Side-chain swaps in a minibinder against a peptidase C39-like protein

Our target was the peptidase C39-like domain-containing protein from Eubacteriales.

Target sequence: MAINSIQHQDFFLVKDDDEGNSFYGFDQEWYNTLWQRRAGCGPTVVANIVNYLNCTRHGGKHLPLTKKEALAIMEDVYQYVTPTLRGIPSTQLLYDKVLDYAKNTGLDIQLEVLNVPEKWALRPDFQQLISFLQKALAKNTPLAFLNLDNGAEKRLDSWHWVTIISLDHKENTNSAIINILDGGKIQEIDLGQWFHTTKLGGGFVSFDVSY

Starting binder sequence: SEEERERAKNMVKFKKHLARFIELLNEIEKAKKRGDEKRLAELRAELAKVLRKMIALLPKINKEDGAVYYARKFVEEFSDDLPREDVELFFSLL

Predicted starting complex, target first:
Amino acid sequence: MAINSIQHQDFFLVKDDDEGNSFYGFDQEWYNTLWQRRAGCGPTVVANIVNYLNCTRHGGKHLPLTKKEALAIMEDVYQYVTPTLRGIPSTQLLYDKVLDYAKNTGLDIQLEVLNVPEKWALRPDFQQLISFLQKALAKNTPLAFLNLDNGAEKRLDSWHWVTIISLDHKENTNSAIINILDGGKIQEIDLGQWFHTTKLGGGFVSFDVSY
Amino acid sequence: SEEERERAKNMVKFKKHLARFIELLNEIEKAKKRGDEKRLAELRAELAKVLRKMIALLPKINKEDGAVYYARKFVEEFSDDLPREDVELFFSLL
């Protein structure tokens, strides 16, 4: 039984002083336009990750972001990681948009991608997926996860990006339980079930930012 | 192939209608907030016309596409602003 997690889950705490609510991670529903709120999962995930990495870089000083501050970060990212009318339906498209963001904000980013394509013959094996996630989490980095089709894992939205913050995997099993950030909440997902039953697949992007 | 090119042309048309559909939904939200019932009725009529154009294209496009995904989500969310028969036909073709 191995649990891998980011080190500073509290960096994702967001406070809404006006409403007295607290959130874990950013919520695409905070965007101002209908299109942003429905298609904005990609920029929301990128905003989660770049904010987390920036917080870890700056010595761990932590103040809960306000919702207003979080939305400012989300809108800044959105200007570069803008969904098309198809959304951001591939890891390659997210990769390209994140590099554009990094170029214009002065971040030196290295990205790694693991695709789970539609064709079964082209998919990684399960252990390759587990190792990819473990590597990123061991470096204290969350991951972006694209789900194009739920398969049997009904708790995910299809055609949707989420942020992975932890993995619980029992060696030599098909079991992999992840925690994700989605809609300002932490949620448990059976990644093993998704991996073995998804028809359209998706993929994973890990971030490595040099300063 | 000629068939693949025709499906791609139809997808371009579908996306243009989807963009218009989204514009109308934004205007519907504004009209609802200010209580402008006359404008809301005009917008709903136009929304239905655009939906019917999208419906006509559904058999002619690849439905495993992000534009179709978002069209489905919007039709679900705003079904009360659309004629029931058009909503039912839309979903029957997915």

Nothing here was measured: every structure and every outcome is a computed prediction.

The first trial put methionine in place of Phe74, in the binder's third helix, and the modelled interface deteriorated sharply. Phenylalanine had rested against the target's Leu34, Trp35 and Arg38, but with methionine the binder could not be placed reliably. Perhaps a flexible chain was a poor substitute for a rigid ring. The starting design remained the parent sequence, the one on which the next swap was made.

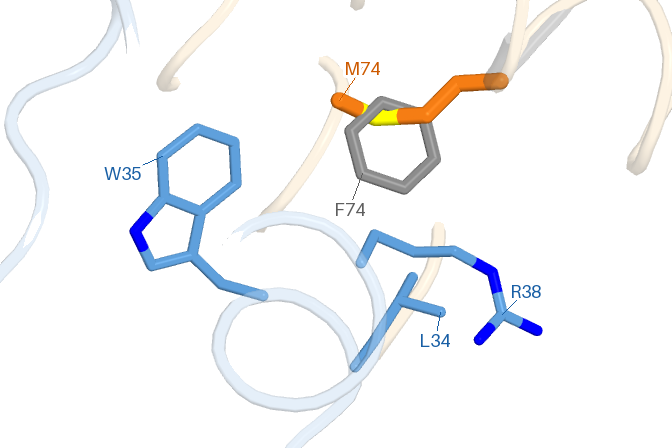
Methionine (new side chain, orange) in place of Phe74 (old side chain, gray), overlaid on the parent's pose, with target Leu34, Trp35 and Arg38 in blue. These views use one predicted model apiece and draw its polar contacts as dashes; the description keeps to bonds found in a majority of the models.

Next came tryptophan in place of Glu29, in the first helix, and a predicted loss. Glutamate had formed a salt bridge with the target's Arg37, whereas tryptophan found no lasting partner. Farther away, the binder's Tyr69 also stopped packing against target Ser158. The swap was dropped.

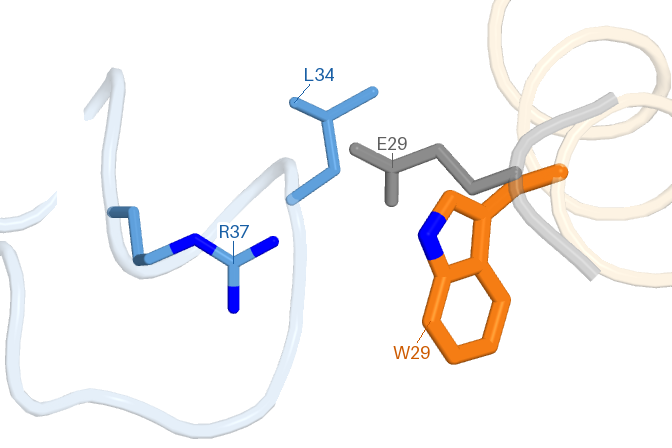
Tryptophan in place of Glu29, with target Leu34 and Arg37.

With tyrosine in place of Glu29, the modelled interface also deteriorated. Again the bridge to target Arg37 disappeared, and the ring made no consistent contact in return. Two aromatic residues had now fared alike, which suggested that the negative charge was what made this position useful.

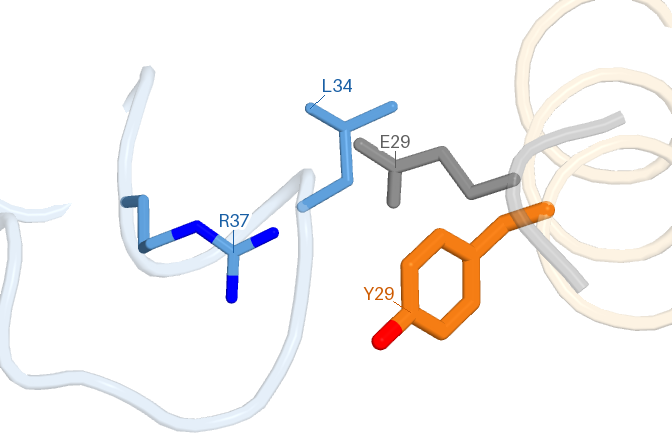
Tyrosine in place of Glu29, with target Leu34 and Arg37.

The fourth trial, methionine in place of Ile22 in the first helix, brought a large predicted loss. Isoleucine had lain against the target's Trp35, and the variant had no dependable binding arrangement. Both side chains are hydrophobic and similar in size, so isoleucine's compact, branched shape may have mattered against the tryptophan ring.

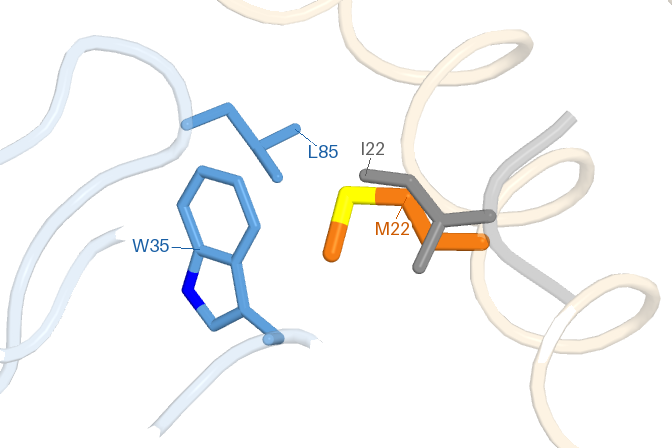
Methionine in place of Ile22, with target Trp35 and Leu85.

One helical turn along, valine in place of Asn26 made the modelled interface much worse. Asparagine had only grazed the target's Leu34, yet with valine the whole binder's position became uncertain. So faint a contact hardly explained the result. The site may have preferred a polar group, or valine's branching near the backbone may have suited the helix poorly.

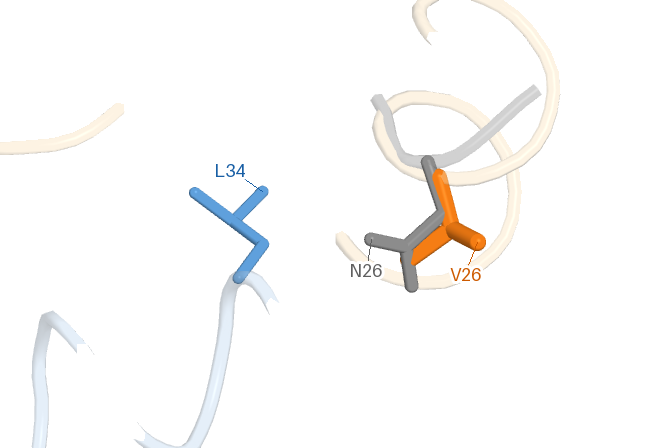
Valine in place of Asn26, with target Leu34.

The sixth trial put tyrosine in place of Ile22, and the predicted loss was large. Where isoleucine had fitted against target Trp35, there was now no trustworthy complex to inspect. With both a flexible chain and a bulky ring faring badly, the likely lesson was that this spot needed a particular shape as well as a hydrophobic surface.

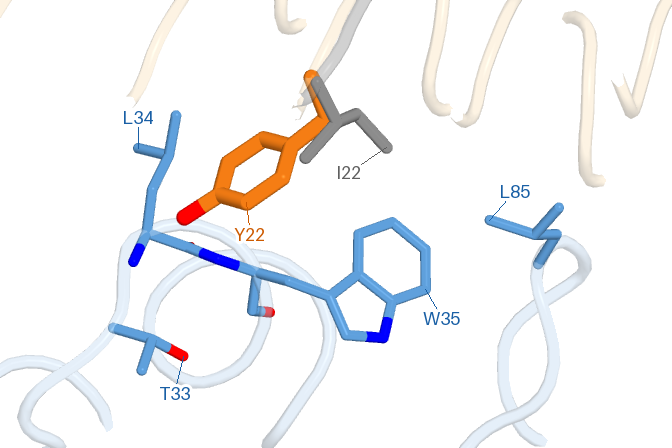
Tyrosine in place of Ile22, overlaid on the parent's pose, with target Thr33, Leu34, Trp35 and Leu85.

In the third helix, serine in place of Tyr69 caused a steep deterioration of the modelled interface. Tyrosine had hydrogen-bonded to the backbone of target Ser158 while packing against that residue and Trp159. The variant settled nowhere convincingly. Serine keeps a hydroxyl, but presumably held it too close to the helix to reach the same partner, and it had no ring to pack.

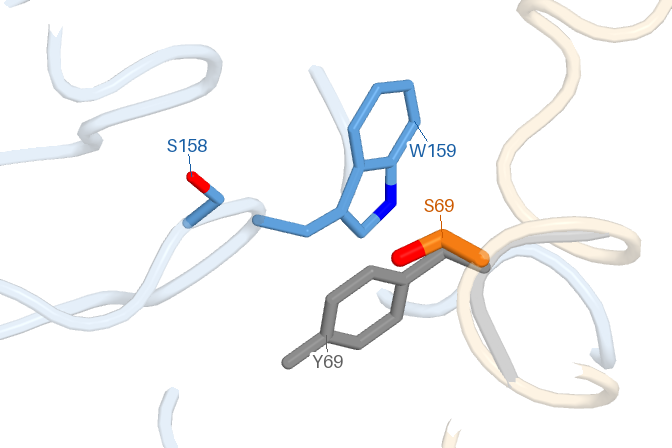
Serine in place of Tyr69, overlaid on the parent's pose, with target Ser158 and Trp159.

Serine in place of Gly66, early in the same helix, gave a large predicted loss. Glycine had just brushed the target's Leu85, Arg86 and Trp159. Serine packed against the latter two and hydrogen-bonded to the Arg86 backbone, and the binder's Lys15 gained packing on that arginine too. These added contacts did not explain the loss, though making room for a side chain may have strained a close fit. The parent sequence was still the starting design.

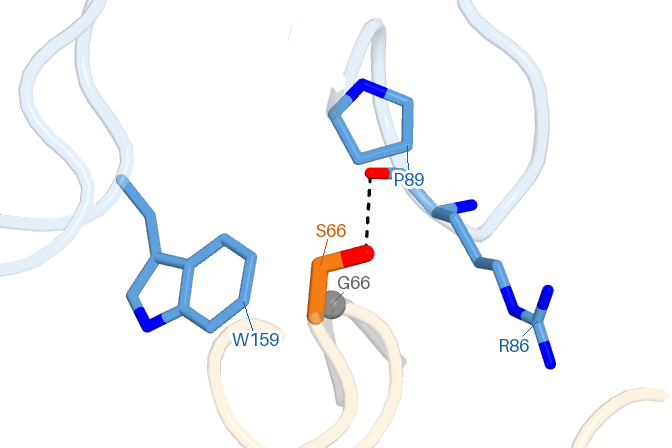
Serine in place of Gly66, with target Arg86, Pro89 and Trp159.

The ninth trial put leucine in place of Phe74, and the modelled interface improved. Phenylalanine had reached the target's Leu34, Trp35 and Arg38, while leucine packed only against Leu34, so the contacts alone did not account for the gain. One reading is that leucine, smaller than phenylalanine and less flexible than methionine, let the third helix sit more comfortably. This variant became the parent sequence.

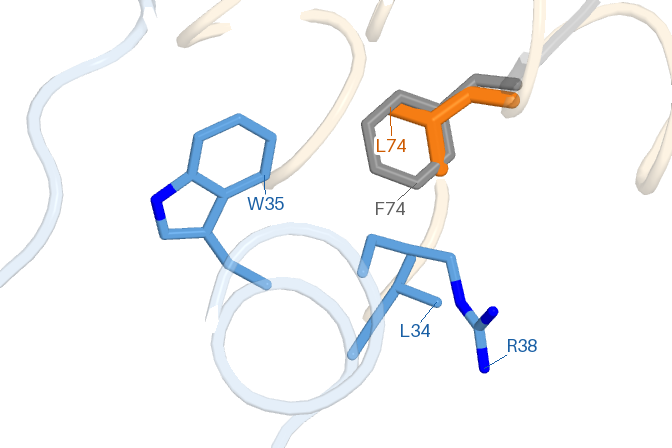
Leucine in place of Phe74, with target Leu34, Trp35 and Arg38.

On that background, histidine in place of Phe78, a turn farther along the third helix, produced a large predicted loss. Phenylalanine had leaned on the target's Leu34. Histidine kept no steady contact, and the binder docked differently. A more polar ring was probably a poor partner for that hydrophobic leucine.

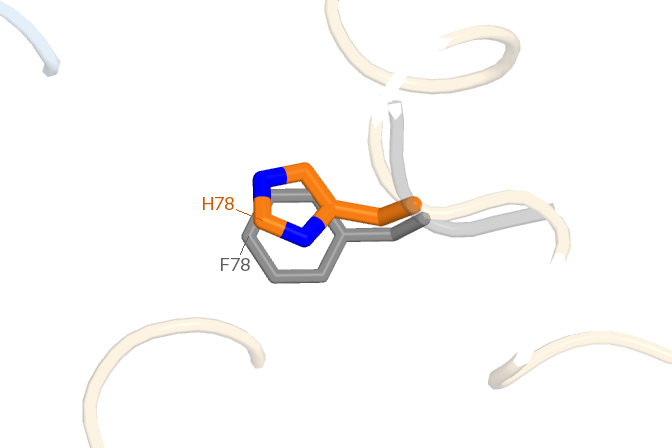
Histidine in place of Phe78, with the parent binder overlaid on the new pose.

With alanine in place of Tyr70, also in the third helix, the modelled interface deteriorated severely. In the parent sequence, this tyrosine had nestled among the target's Trp35, Arg38, Ala39, Arg86 and Gly87, spanning a helix and a loop. No reliable placement emerged without it, most likely because a methyl group could not fill the space left by the ring.

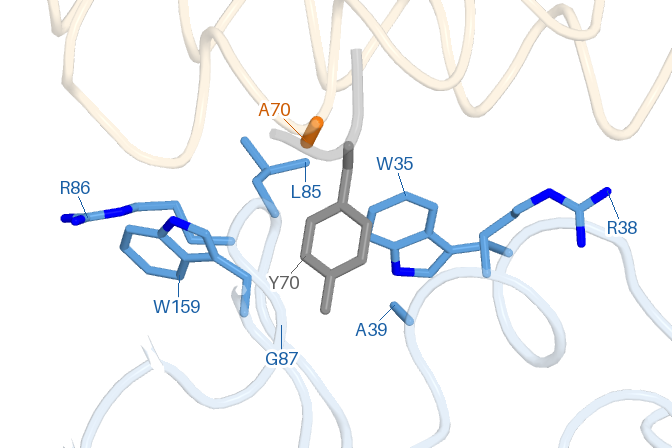
Alanine in place of Tyr70, with target residues including Trp35, Arg38, Ala39, Arg86 and Gly87.

The twelfth trial put lysine in place of Glu64, in the loop before the third helix, and the result was a large predicted loss. Glutamate had sat near the target's Glu118, so you might have expected reversing its charge to turn repulsion into attraction. But lysine formed no such salt bridge and merely skimmed target Asn174.

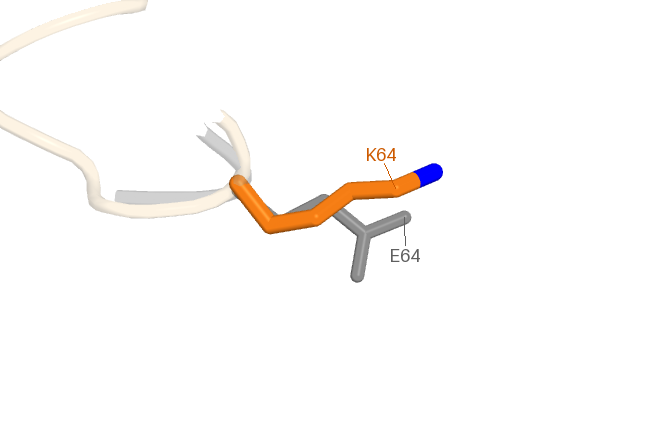
Lysine in place of Glu64, with the parent binder overlaid on the new pose.

Asparagine in place of Glu64 likewise left the modelled interface far worse. It removed the like-charge pairing with target Glu118 and, as lysine had, made only glancing contact with Asn174. The contacts explained neither loss. Glutamate may have helped to shape the binder's own loop, and it stayed in the parent sequence.

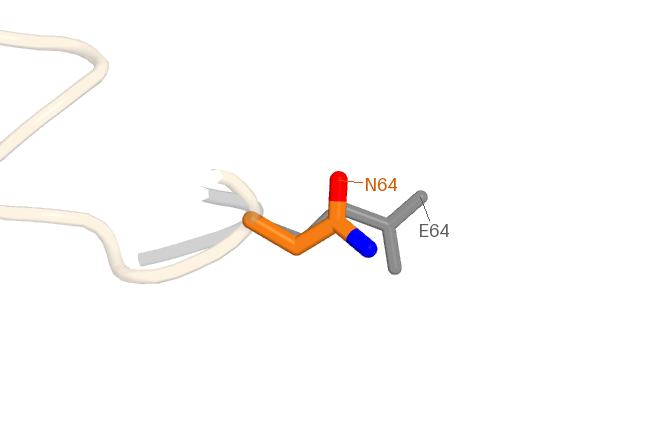
Asparagine in place of Glu64, with the parent binder overlaid on the new pose.

Next door in that loop, glycine in place of Asp65 led to a heavy predicted loss. Aspartate had both packed against the target's Arg86 and formed a salt bridge with it, and the variant had no well-defined position on the target. Losing the charge was a plausible cause, although glycine could also have loosened the loop.

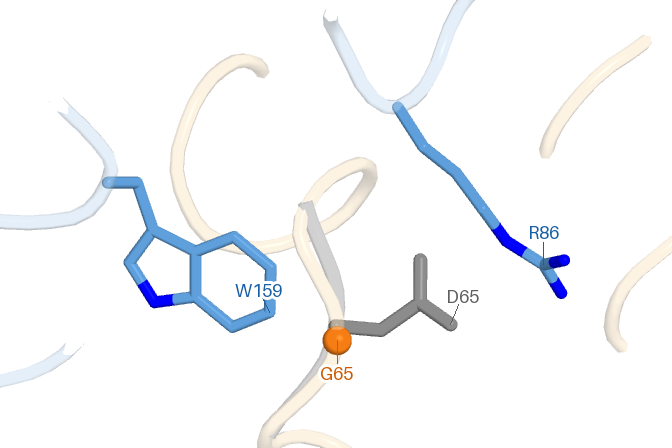
Glycine in place of Asp65, overlaid on the parent's pose, with target Arg86 and Trp159.

Back in the first helix, lysine in place of Leu25 made the modelled interface deteriorate greatly. Leucine had packed against the target's Leu34. The variant adopted another pose, in which the lysine lay near a second positive charge, target Lys154. The hydrophobic patch around Leu34 apparently could not accommodate a charge at this position.

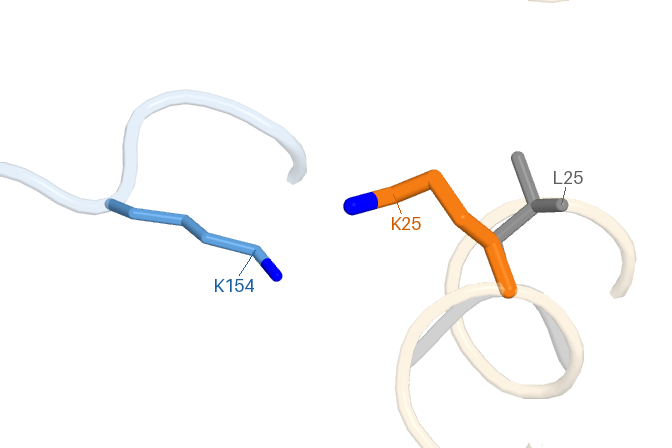
Lysine in place of Leu25, with the parent binder overlaid on the new pose and target Lys154 shown.

The sixteenth trial, leucine in place of Tyr69, ended in a large predicted loss. Tyrosine had engaged target Ser158 and Trp159, but with leucine the docking was uncertain. Leucine offered hydrophobic bulk without a hydroxyl, and serine had offered the reverse. Together they suggested that this position needed tyrosine's combination of reach, ring and hydrogen bond.

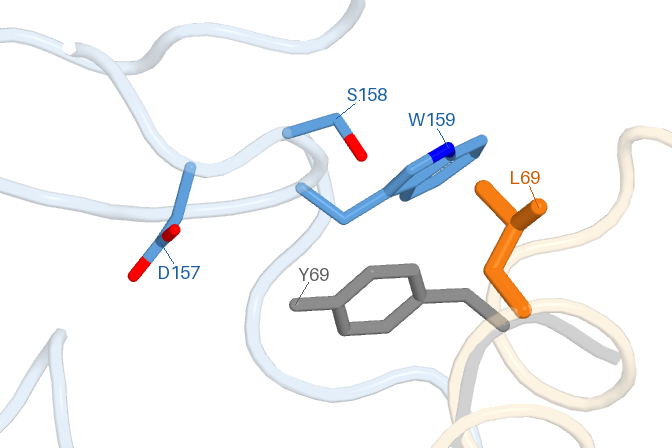
Leucine in place of Tyr69, overlaid on the parent's pose, with target Asp157, Ser158 and Trp159.

Then came glutamate in place of Asn26, in the first helix, and a predicted gain. Asparagine had scarcely reached the target's Leu34. Glutamate packed against it and hydrogen-bonded to the backbone of both Leu34 and Trp35, while the binder's Ala19 gained packing on target Leu85. The longer side chain probably brought its carboxylate within reach of backbone NH groups, which valine's side chain could not have bonded to. This swap was kept.

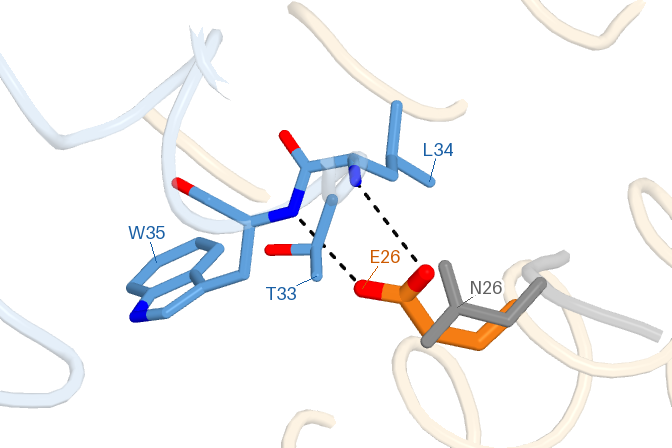
Glutamate in place of Asn26, with target Thr33, Leu34 and Trp35.

The best design therefore carried leucine in place of Phe74 and glutamate in place of Asn26. Together they gave a large predicted gain over the start, and the interface was modelled with confidence.

Final binder sequence: SEEERERAKNMVKFKKHLARFIELLEEIEKAKKRGDEKRLAELRAELAKVLRKMIALLPKINKEDGAVYYARKLVEEFSDDLPREDVELFFSLL

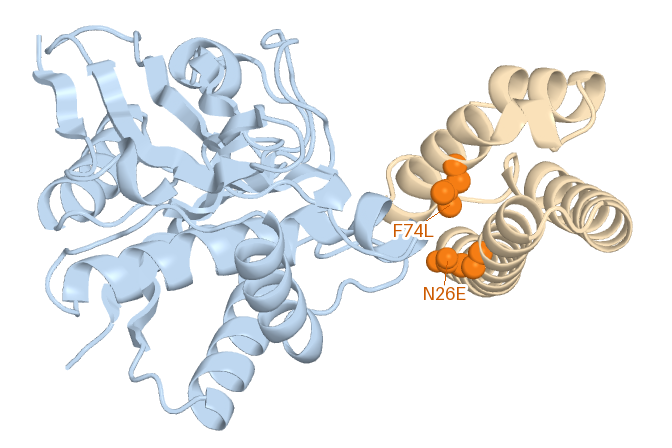
The final complex, with the target pale blue, the binder pale orange, and the binder's changed side chains, Glu26 and Leu74, as orange spheres.

So what did this target want from a binder? Around its Leu34 and Trp35, the predictions favored hydrophobic side chains of particular shapes: the binder's Ile22 against the tryptophan, and Leu25, Leu74 and Phe78 against the leucine. They also favored two binder tyrosines, with Tyr70 lying between the target's Trp35 helix and Arg86 loop, and Tyr69 meeting target Ser158 and Trp159.

For polar contacts, the predictions favored acidic side chains. The binder's Glu26 reached the target backbone, Glu29 paired with target Arg37, and Asp65 paired with target Arg86. Binder Glu77 also formed a salt bridge, with target Arg38, although no trial tested its worth.

In the binder, the predictions argued against methionine at 22 or 74, tyrosine at 22, valine at 26, aromatic rings at 29, and the more polar replacements tried at 25 and 78. They also argued against shrinking either tyrosine. And they favored leaving Glu64, Asp65 and Gly66 alone, even where a swap removed an apparent charge clash or added a hydrogen bond.